# Mutations in a minibinder against a putative Actinomycetes redoxin

A loop tryptophan, flanked by a tyrosine and an arginine, distinguishes the binding site on this putative redoxin from Actinomycetes. The binder is a helical protein of 94 residues. All structures and binding outcomes described here are computed, not measured.

Target sequence: MDSTQTPTVTLITKPGCHLCTLARDVVVRVTGELGVGFEEQSLPDIADPDPMWWEQIPVTLIDGETHDYWRVSERRLRSELSQRMGTARSA

Starting binder sequence: SNYSVDEIVEMIKELMNLLSKDPKEARKLFRITLRAMKKLPEKDRDRMKKRLIKLFKKVGGEKELKDFKAALEDPDWAEFSLKYLFAVVMDALQ

This is the structural model for those sequences.
């Protein structure tokens, strides 16, 4: 199965998290501009989460792999997503 | 728990040094530093926040500084400001 054409960004958050609001703004903007899938998961609702995530919120995953925690750099997120989409970002 | 503002600033500088060299020790120092910031007497908090802004200006741009100042206004300013500062520092090391 070829699912690499449109990667998915997952933001792991928790209620009342100021840093989560900042990260969400970046992720929503970048994924919207690139046409990339975005989902958000609330850590209290996740079954068997990585125990480190409670200290690392917000955690940004790309296709299930940790990309960043506490903050997300717009530049680095665009670069990683463009790389996974081939040359879409650099065209 | 009896750390002064100046001592906490030195702990933050040491933590910035450790982030790329020894992440396990950096994480331990982070927890100690955060605890020290949370126990800081109220009379010292404005001075601590001013020192944090000064440190942040060395590593962040104007957009990040605006977000950092917003974190300093949160009731949990110690946790959010410290995490945001080191997230920016870690990004700059990439």
């Amino acid at each position: 199965m070829d699912s690499t054409q449109t990667p998915t960004v997952t933001l792991i958050t928790k209620p009342g998290c100021h840093l989560c609001t900042l990260a969400r703004d970046v992720v929503v903007r970048v994924t919207g501009e690139l046409g990339v899938g975005f989902e958000e998961q609330s850590l209290p609702d996740i079954a068997d989460p990585d125990p480190m995530w409670w200290e690392q919120i917000p955690v940004t995953l790309i296709d299930g792999e940790t990309h960043d925690y506490w903050r997300v750099s717009e530049r680095r997120l665009r670069s990683e997503l463009s790389q996974r989409m081939g040359t879409a970002r650099s065209a | 728990s009896n750390y002064s503002v100046d001592e906490i600033v030195e702990m933050i500088k040491e933590l910035m040094n450790l982030l790329s060299k020894d992440p396990k020790e950096a994480r331990k120092l982070f927890r100690i530093t955060l605890r020290a910031m949370k126990k800081l007497p109220e009379k010292d908090r404005d001075r601590m926040k001013k020192r944090l802004i000064k440190l942040f200006k060395k590593v962040g741009g104007e957009k990040e500084l605006k977000d950092f100042k917003a974190a300093l206004e949160d009731p949990d300013w110690a946790e959010f400001s410290l995490k945001y500062l080191f997230a920016v520092v870690m990004d700059a090391l990439q």

The binder's fifth helix lies across target His18, Leu19, Trp70 and Arg71, with further contacts from helices 2 and 4. Each mutant is made from, and compared with, the best design so far, called the parent sequence.

## 1. R27S

Binder Arg27, in helix 2, only grazes target Met52 and Glu55. The mutant ranks about level with the parent sequence, which is retained. Serine makes no lasting target contact, suggesting that the arginine contributes little.

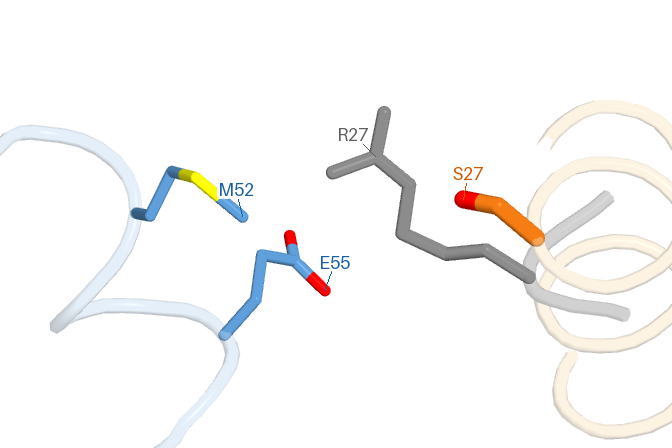
R27S near target Met52 and Glu55, with the old side chain gray, the new one orange and target residues blue. Dashes in these pictures mark polar contacts in a single prediction; the description keeps to bonds found in a majority of the models.

## 2. A87T

Binder Ala87, in helix 5, rests against target Trp70 and Arg71. Threonine is predicted to bind worse. The mutant cannot be placed reliably, but a β-branched side chain may be too large for this spot.

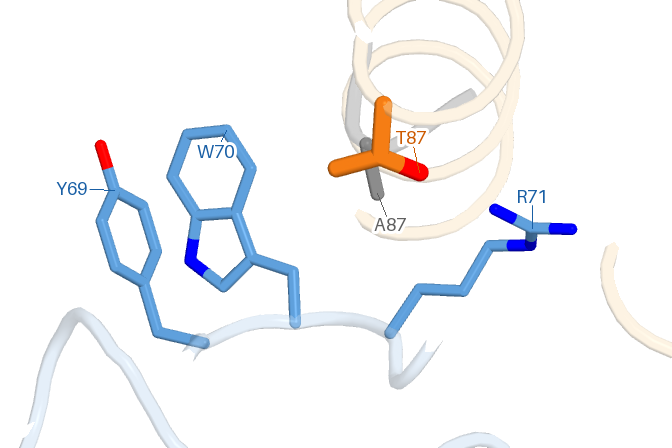
A87T beside target Tyr69, Trp70 and Arg71.

## 3. A87E

The same alanine, against target Trp70 and Arg71, becomes glutamate. The calculation disfavors this mutant and leaves its pose uncertain. Together with A87T, this suggests that limited room outweighs any attraction to Arg71.

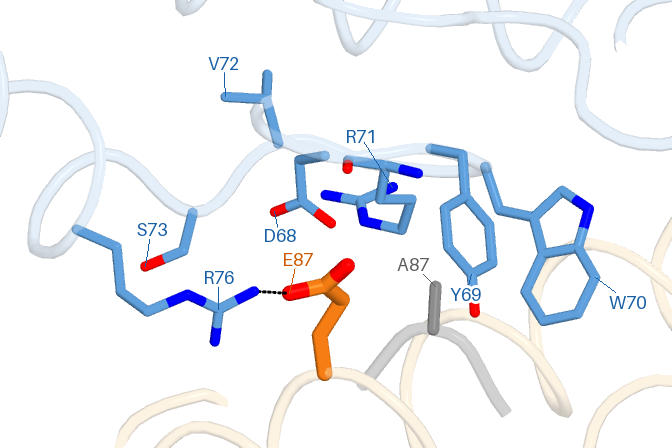
A87E among target Asp68, Trp70, Arg71 and Arg76.

## 4. K83R+Y84E

In helix 5, binder Lys83 contacts target Leu19 and Trp70, while binder Tyr84 covers target Leu19, Leu22 and Arg71. The mutant ranks lower. No dependable pose emerges. A carboxylate beside two leucines is plausibly costly, although this pair alone cannot assign the loss.

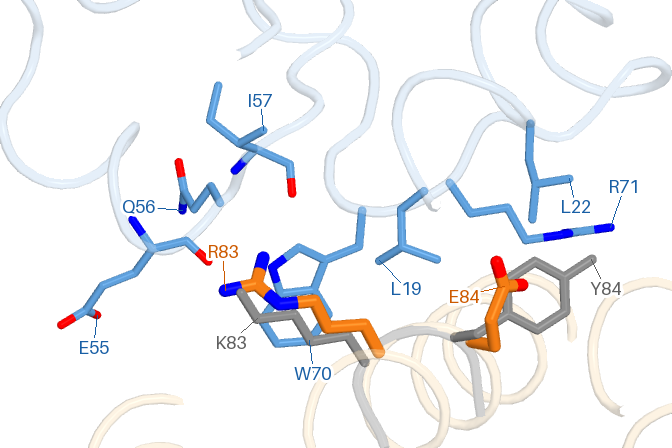
K83R+Y84E laid onto the parent's pose, near target Leu19, Leu22, Trp70 and Arg71.

## 5. F80H+V88I

Binder Phe80 lies on target Cys17, His18 and Leu19, and binder Val88, farther along helix 5, meets target Arg71. Predicted binding is worse, and the docking is uncertain. Histidine may be too polar for this patch, or isoleucine too bulky for its place.

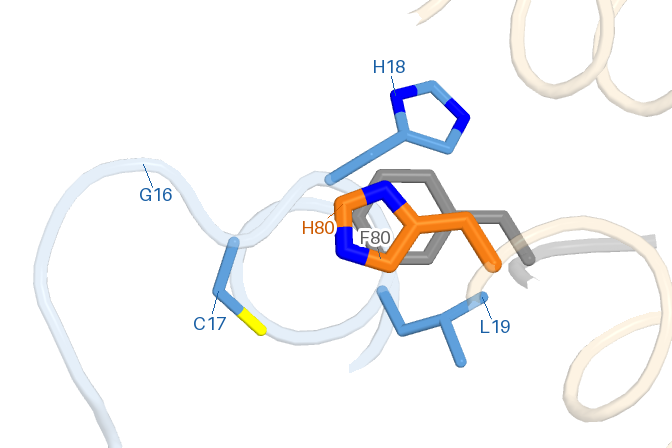
F80H near target Cys17, His18 and Leu19.

## 6. A70M+M90I

Binder Ala70, in helix 4, brushes target His18, and binder Met90, in helix 5, leans on target Tyr69 and Trp70. The ranking is essentially unchanged, and neither mutation is kept. Without a reliable pose, contacts cannot explain the result.

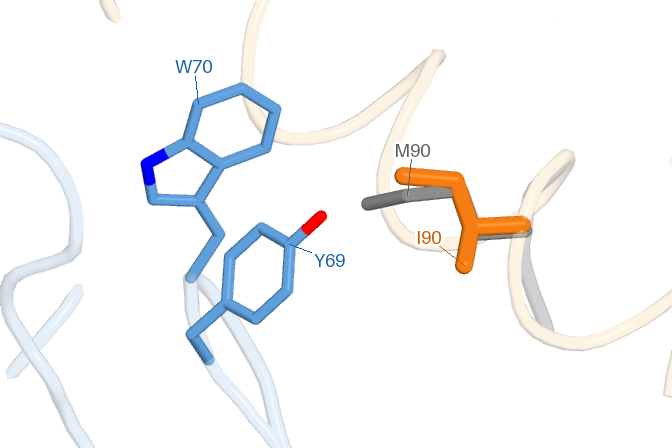
M90I beside target Tyr69 and Trp70.

## 7. M90R

Binder Met90, against target Tyr69 and Trp70, now becomes arginine. This mutant is predicted to bind far better and becomes the parent sequence. Arg90 forms a salt bridge with target Asp68 and a hydrogen bond to the backbone of Tyr69. Its long, charged side chain probably satisfies polar groups that methionine cannot. Elsewhere, binder Lys63 no longer sits near the like-charged target Arg29.

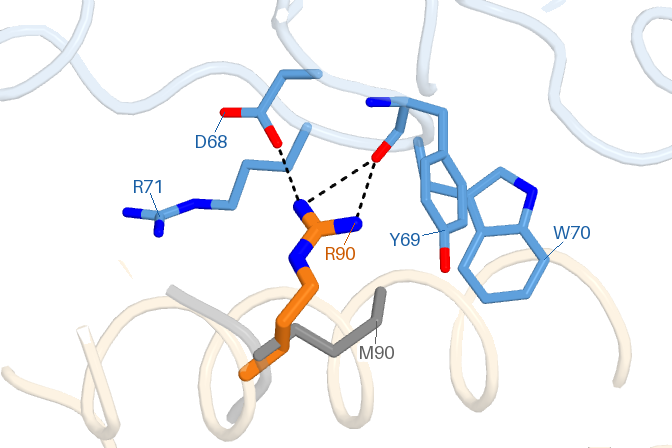
M90R with target Asp68, Tyr69, Trp70 and Arg71.

## 8. D91R

Binder Asp91, in helix 5, pairs with target Arg71 but lies near the negative target Asp68. Reversing its charge is strongly disfavored. Arg91 gains a salt bridge to Asp68, loses the one to Arg71 and presses against target Arg76, which loses contact with binder Gln94. The two target arginines appear to make this a poor place for positive charge.

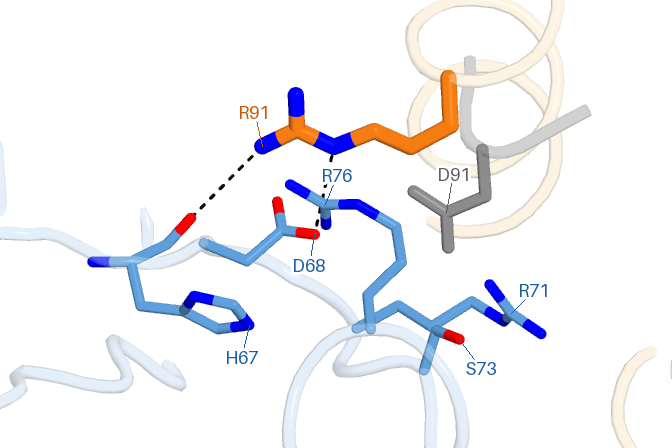
D91R among target Asp68, Arg71 and Arg76.

## 9. R90Y

Tyrosine replaces binder Arg90, the partner of target Asp68 and the Tyr69 backbone. The mutant ranks far lower. Its pose is unresolved, but tyrosine cannot supply the salt bridge, which likely explains the drop.

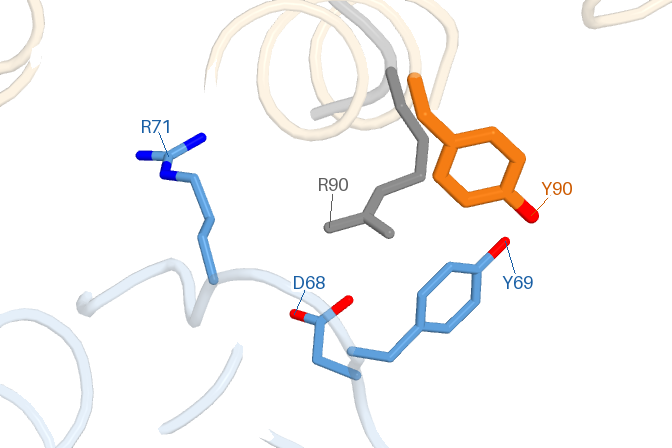
R90Y near target Asp68, Tyr69 and Arg71.

## 10. A71G

Binder Ala71, in helix 4, makes glancing contact with target His18. The calculation favors glycine, and the mutation is carried forward. Gly71 itself still hardly reaches His18, but binder Asp74 gains a hydrogen bond to that histidine, and binder Phe80 now meets target Leu22. Removing the methyl group may let neighboring residues settle more closely.

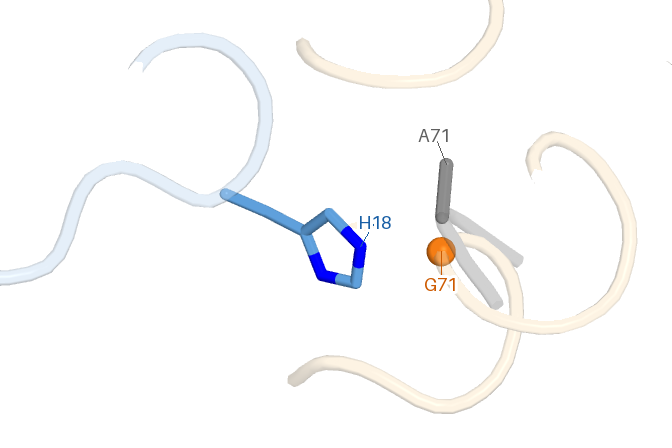
A71G beside target His18.

## 11. G71Y

Binder Gly71, just within reach of target His18, becomes tyrosine. The mutant is predicted to bind far worse, even though the new side chain contacts target His18, Leu19 and Leu22 and hydrogen-bonds to the His18 backbone. Binder Phe80 and Tyr84 both lose Leu22, so the added ring probably displaces more valuable packing.

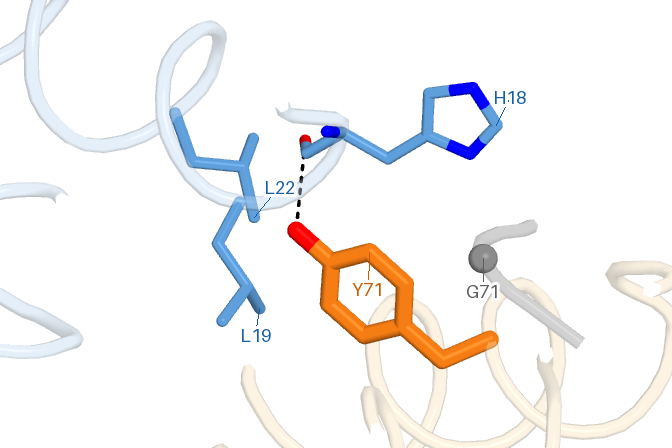
G71Y with target His18, Leu19 and Leu22.

## 12. F80L

Binder Phe80 spans target His18, Leu19 and Leu22. With leucine, the design ranks lower. Leu80 keeps the first two contacts but misses Leu22, and binder Asp74 loses its hydrogen bond to His18. The aromatic ring's reach seems to matter beyond simple hydrophobicity.

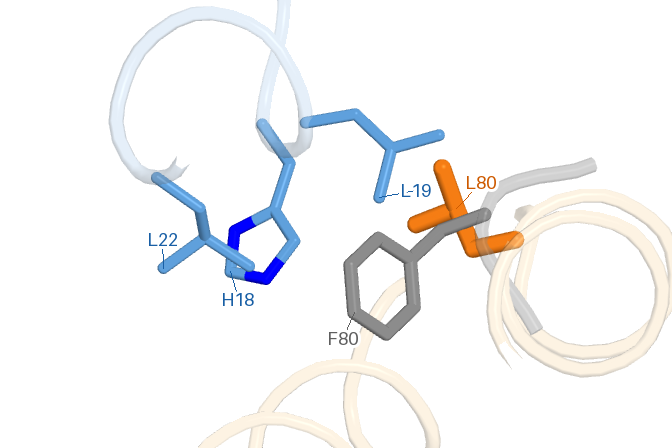
F80L against target His18, Leu19 and Leu22.

## 13. Y84G

This mutation removes the side chain of binder Tyr84 from target Leu19, Leu22 and Arg71. The calculation strongly disfavors it. Glycine only skims Leu19, and binder Val88 loses Arg71. New contacts elsewhere, including a salt bridge from binder Glu79 to target Lys14, apparently cannot replace the ring's packing. Glycine may also weaken helix 5.

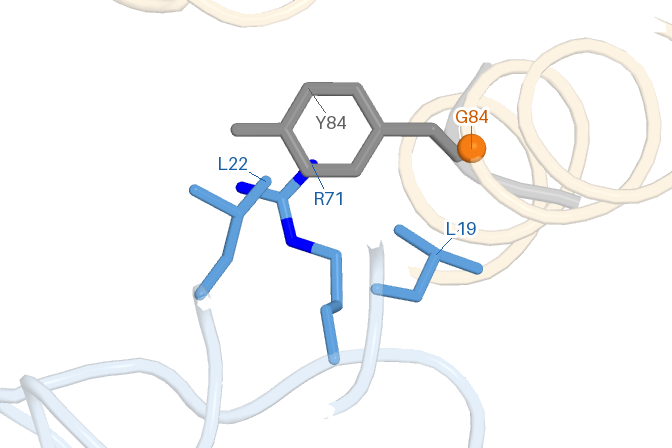
Y84G near target Leu19, Leu22 and Arg71.

## 14. G71P+D91E

Binder Gly71 lightly touches target His18, while binder Asp91 bridges to target Arg71 near Asp68. Predicted binding is far worse. Pro71 contacts target Leu19 and Leu22, while binder Asp67 and Phe80 lose Leu22. Glu91 keeps the salt bridge, hydrogen-bonds to target Ser73 and meets target Arg76. The displacement resembles that in G71Y, and proline may distort helix 4, but neither mutation is tested alone.

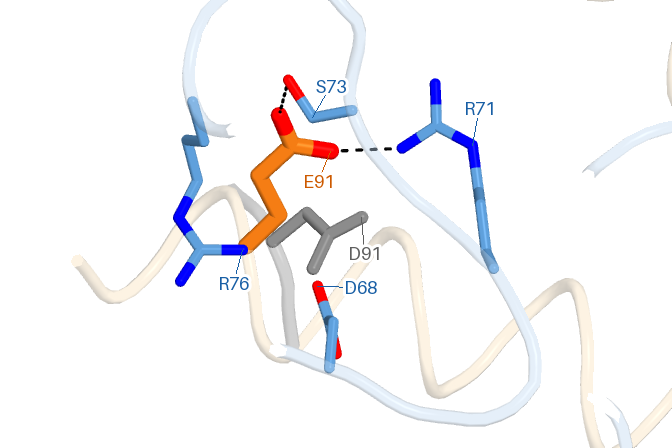
D91E among target Asp68, Arg71, Ser73 and Arg76.

## 15. F30L+D91N

Binder Phe30, in helix 2, rests on target Trp70, and binder Asp91 pairs with target Arg71. This mutant ranks far below the parent sequence. Leu30 still reaches Trp70, whereas Asn91 only grazes target Asp68 and Arg71. The lost salt bridge is a plausible cause, consistent with D91R, although the smaller side chain at position 30 may contribute.

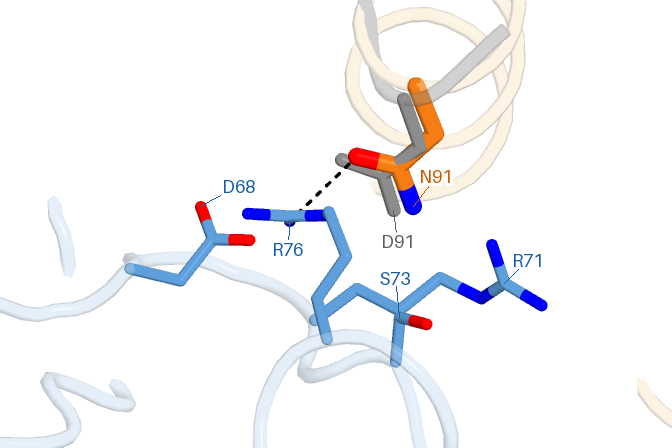
D91N near target Asp68, Arg71, Ser73 and Arg76.

## 16. K83R+F86M

Binder Lys83 contacts target Leu19 and Trp70 and hydrogen-bonds to the backbone of target Glu55. Binder Phe86, also in helix 5, lies against Trp70. The mutant is predicted to bind better, and both mutations are kept.

Arg83 sits against target Leu19, Glu55 and Trp70 and hydrogen-bonds to the backbones of target Trp54 and Ile57, while Met86 stays on Trp70. Binder Asp76, Glu79 and Ala87 gain contacts with the target's His18 backbone, Lys14 and Trp70, respectively, and binder Val88 leaves target Arg71. Arginine's ability to bridge backbone carbonyls may explain the gain, though methionine may share the credit. The result also suggests that Y84E drives the loss in mutant 4.

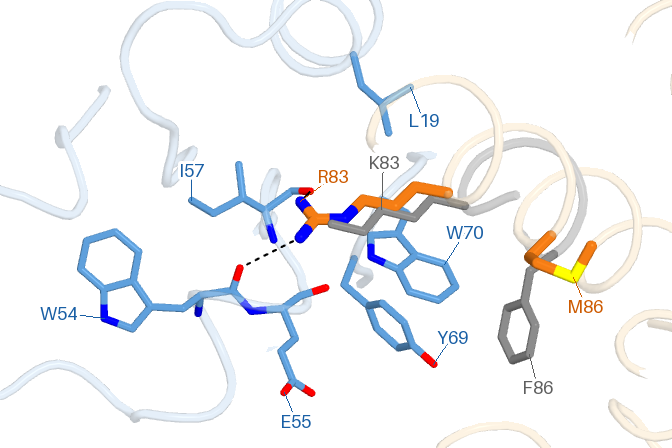
K83R+F86M with target Leu19, Trp54, Glu55, Ile57 and Trp70.

## 17. F80L+A87V

Binder Phe80 covers target His18, Leu19 and Leu22, and binder Ala87 abuts target Trp70 and Arg71. The pair is strongly disfavored, and no trustworthy pose results. F80L alone ranks lower in an earlier parent, and valine probably adds the crowding inferred for A87T.

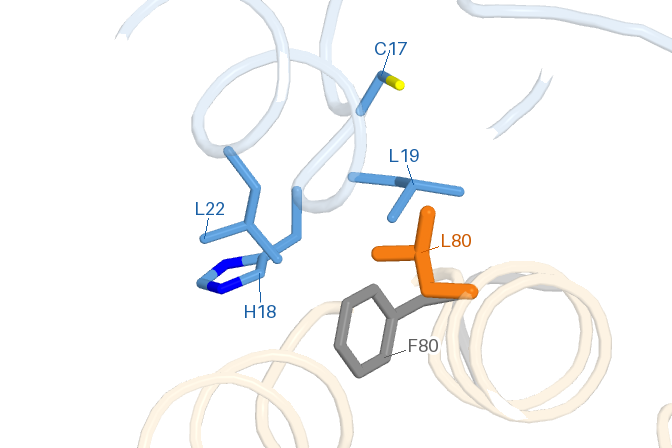
F80L laid onto the parent's pose, near target Cys17, His18, Leu19 and Leu22.

## Final design and target preferences

The best design is mutant 16, which carries A71G+K83R+F86M+M90R relative to the start. It is predicted to bind far better than the starting binder, and its interface is modelled with confidence.

Final binder sequence: SNYSVDEIVEMIKELMNLLSKDPKEARKLFRITLRAMKKLPEKDRDRMKKRLIKLFKKVGGEKELKDFKAGLEDPDWAEFSLRYLMAVVRDALQ

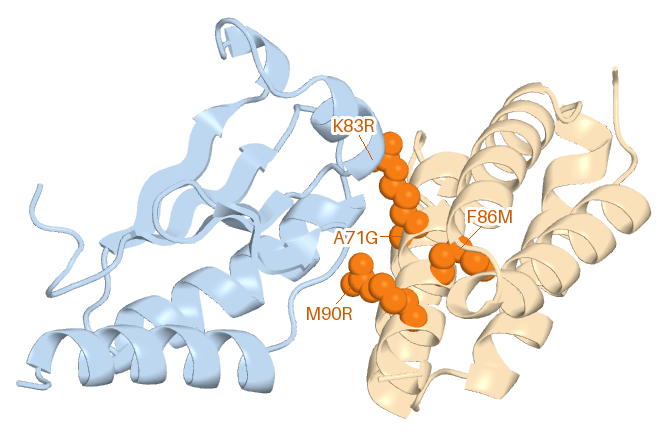
The final complex, with the target pale blue, the binder pale orange and side chains that differ from the start as orange spheres.

The predictions favor an interface carried by binder helix 5. Aromatic residues at positions 80 and 84 cover target Leu19 and Leu22. Binder Phe30, Arg83, Met86 and a small Ala87 surround target Trp70, with Arg83 also reaching the target backbone, although Arg83 and Met86 are supported only as a pair. Charge is best placed precisely: arginine at binder position 90 for target Asp68, and aspartate at 91 for target Arg71. In binder helix 4, glycine is preferred at position 71.

The calculations disfavor larger residues at binder position 87, loss of the large hydrophobic rings at 80 and 84, tyrosine in place of Arg90, and positive charge at 91. They also argue against bulk at binder position 71, where added contacts come at the expense of existing packing on target Leu22.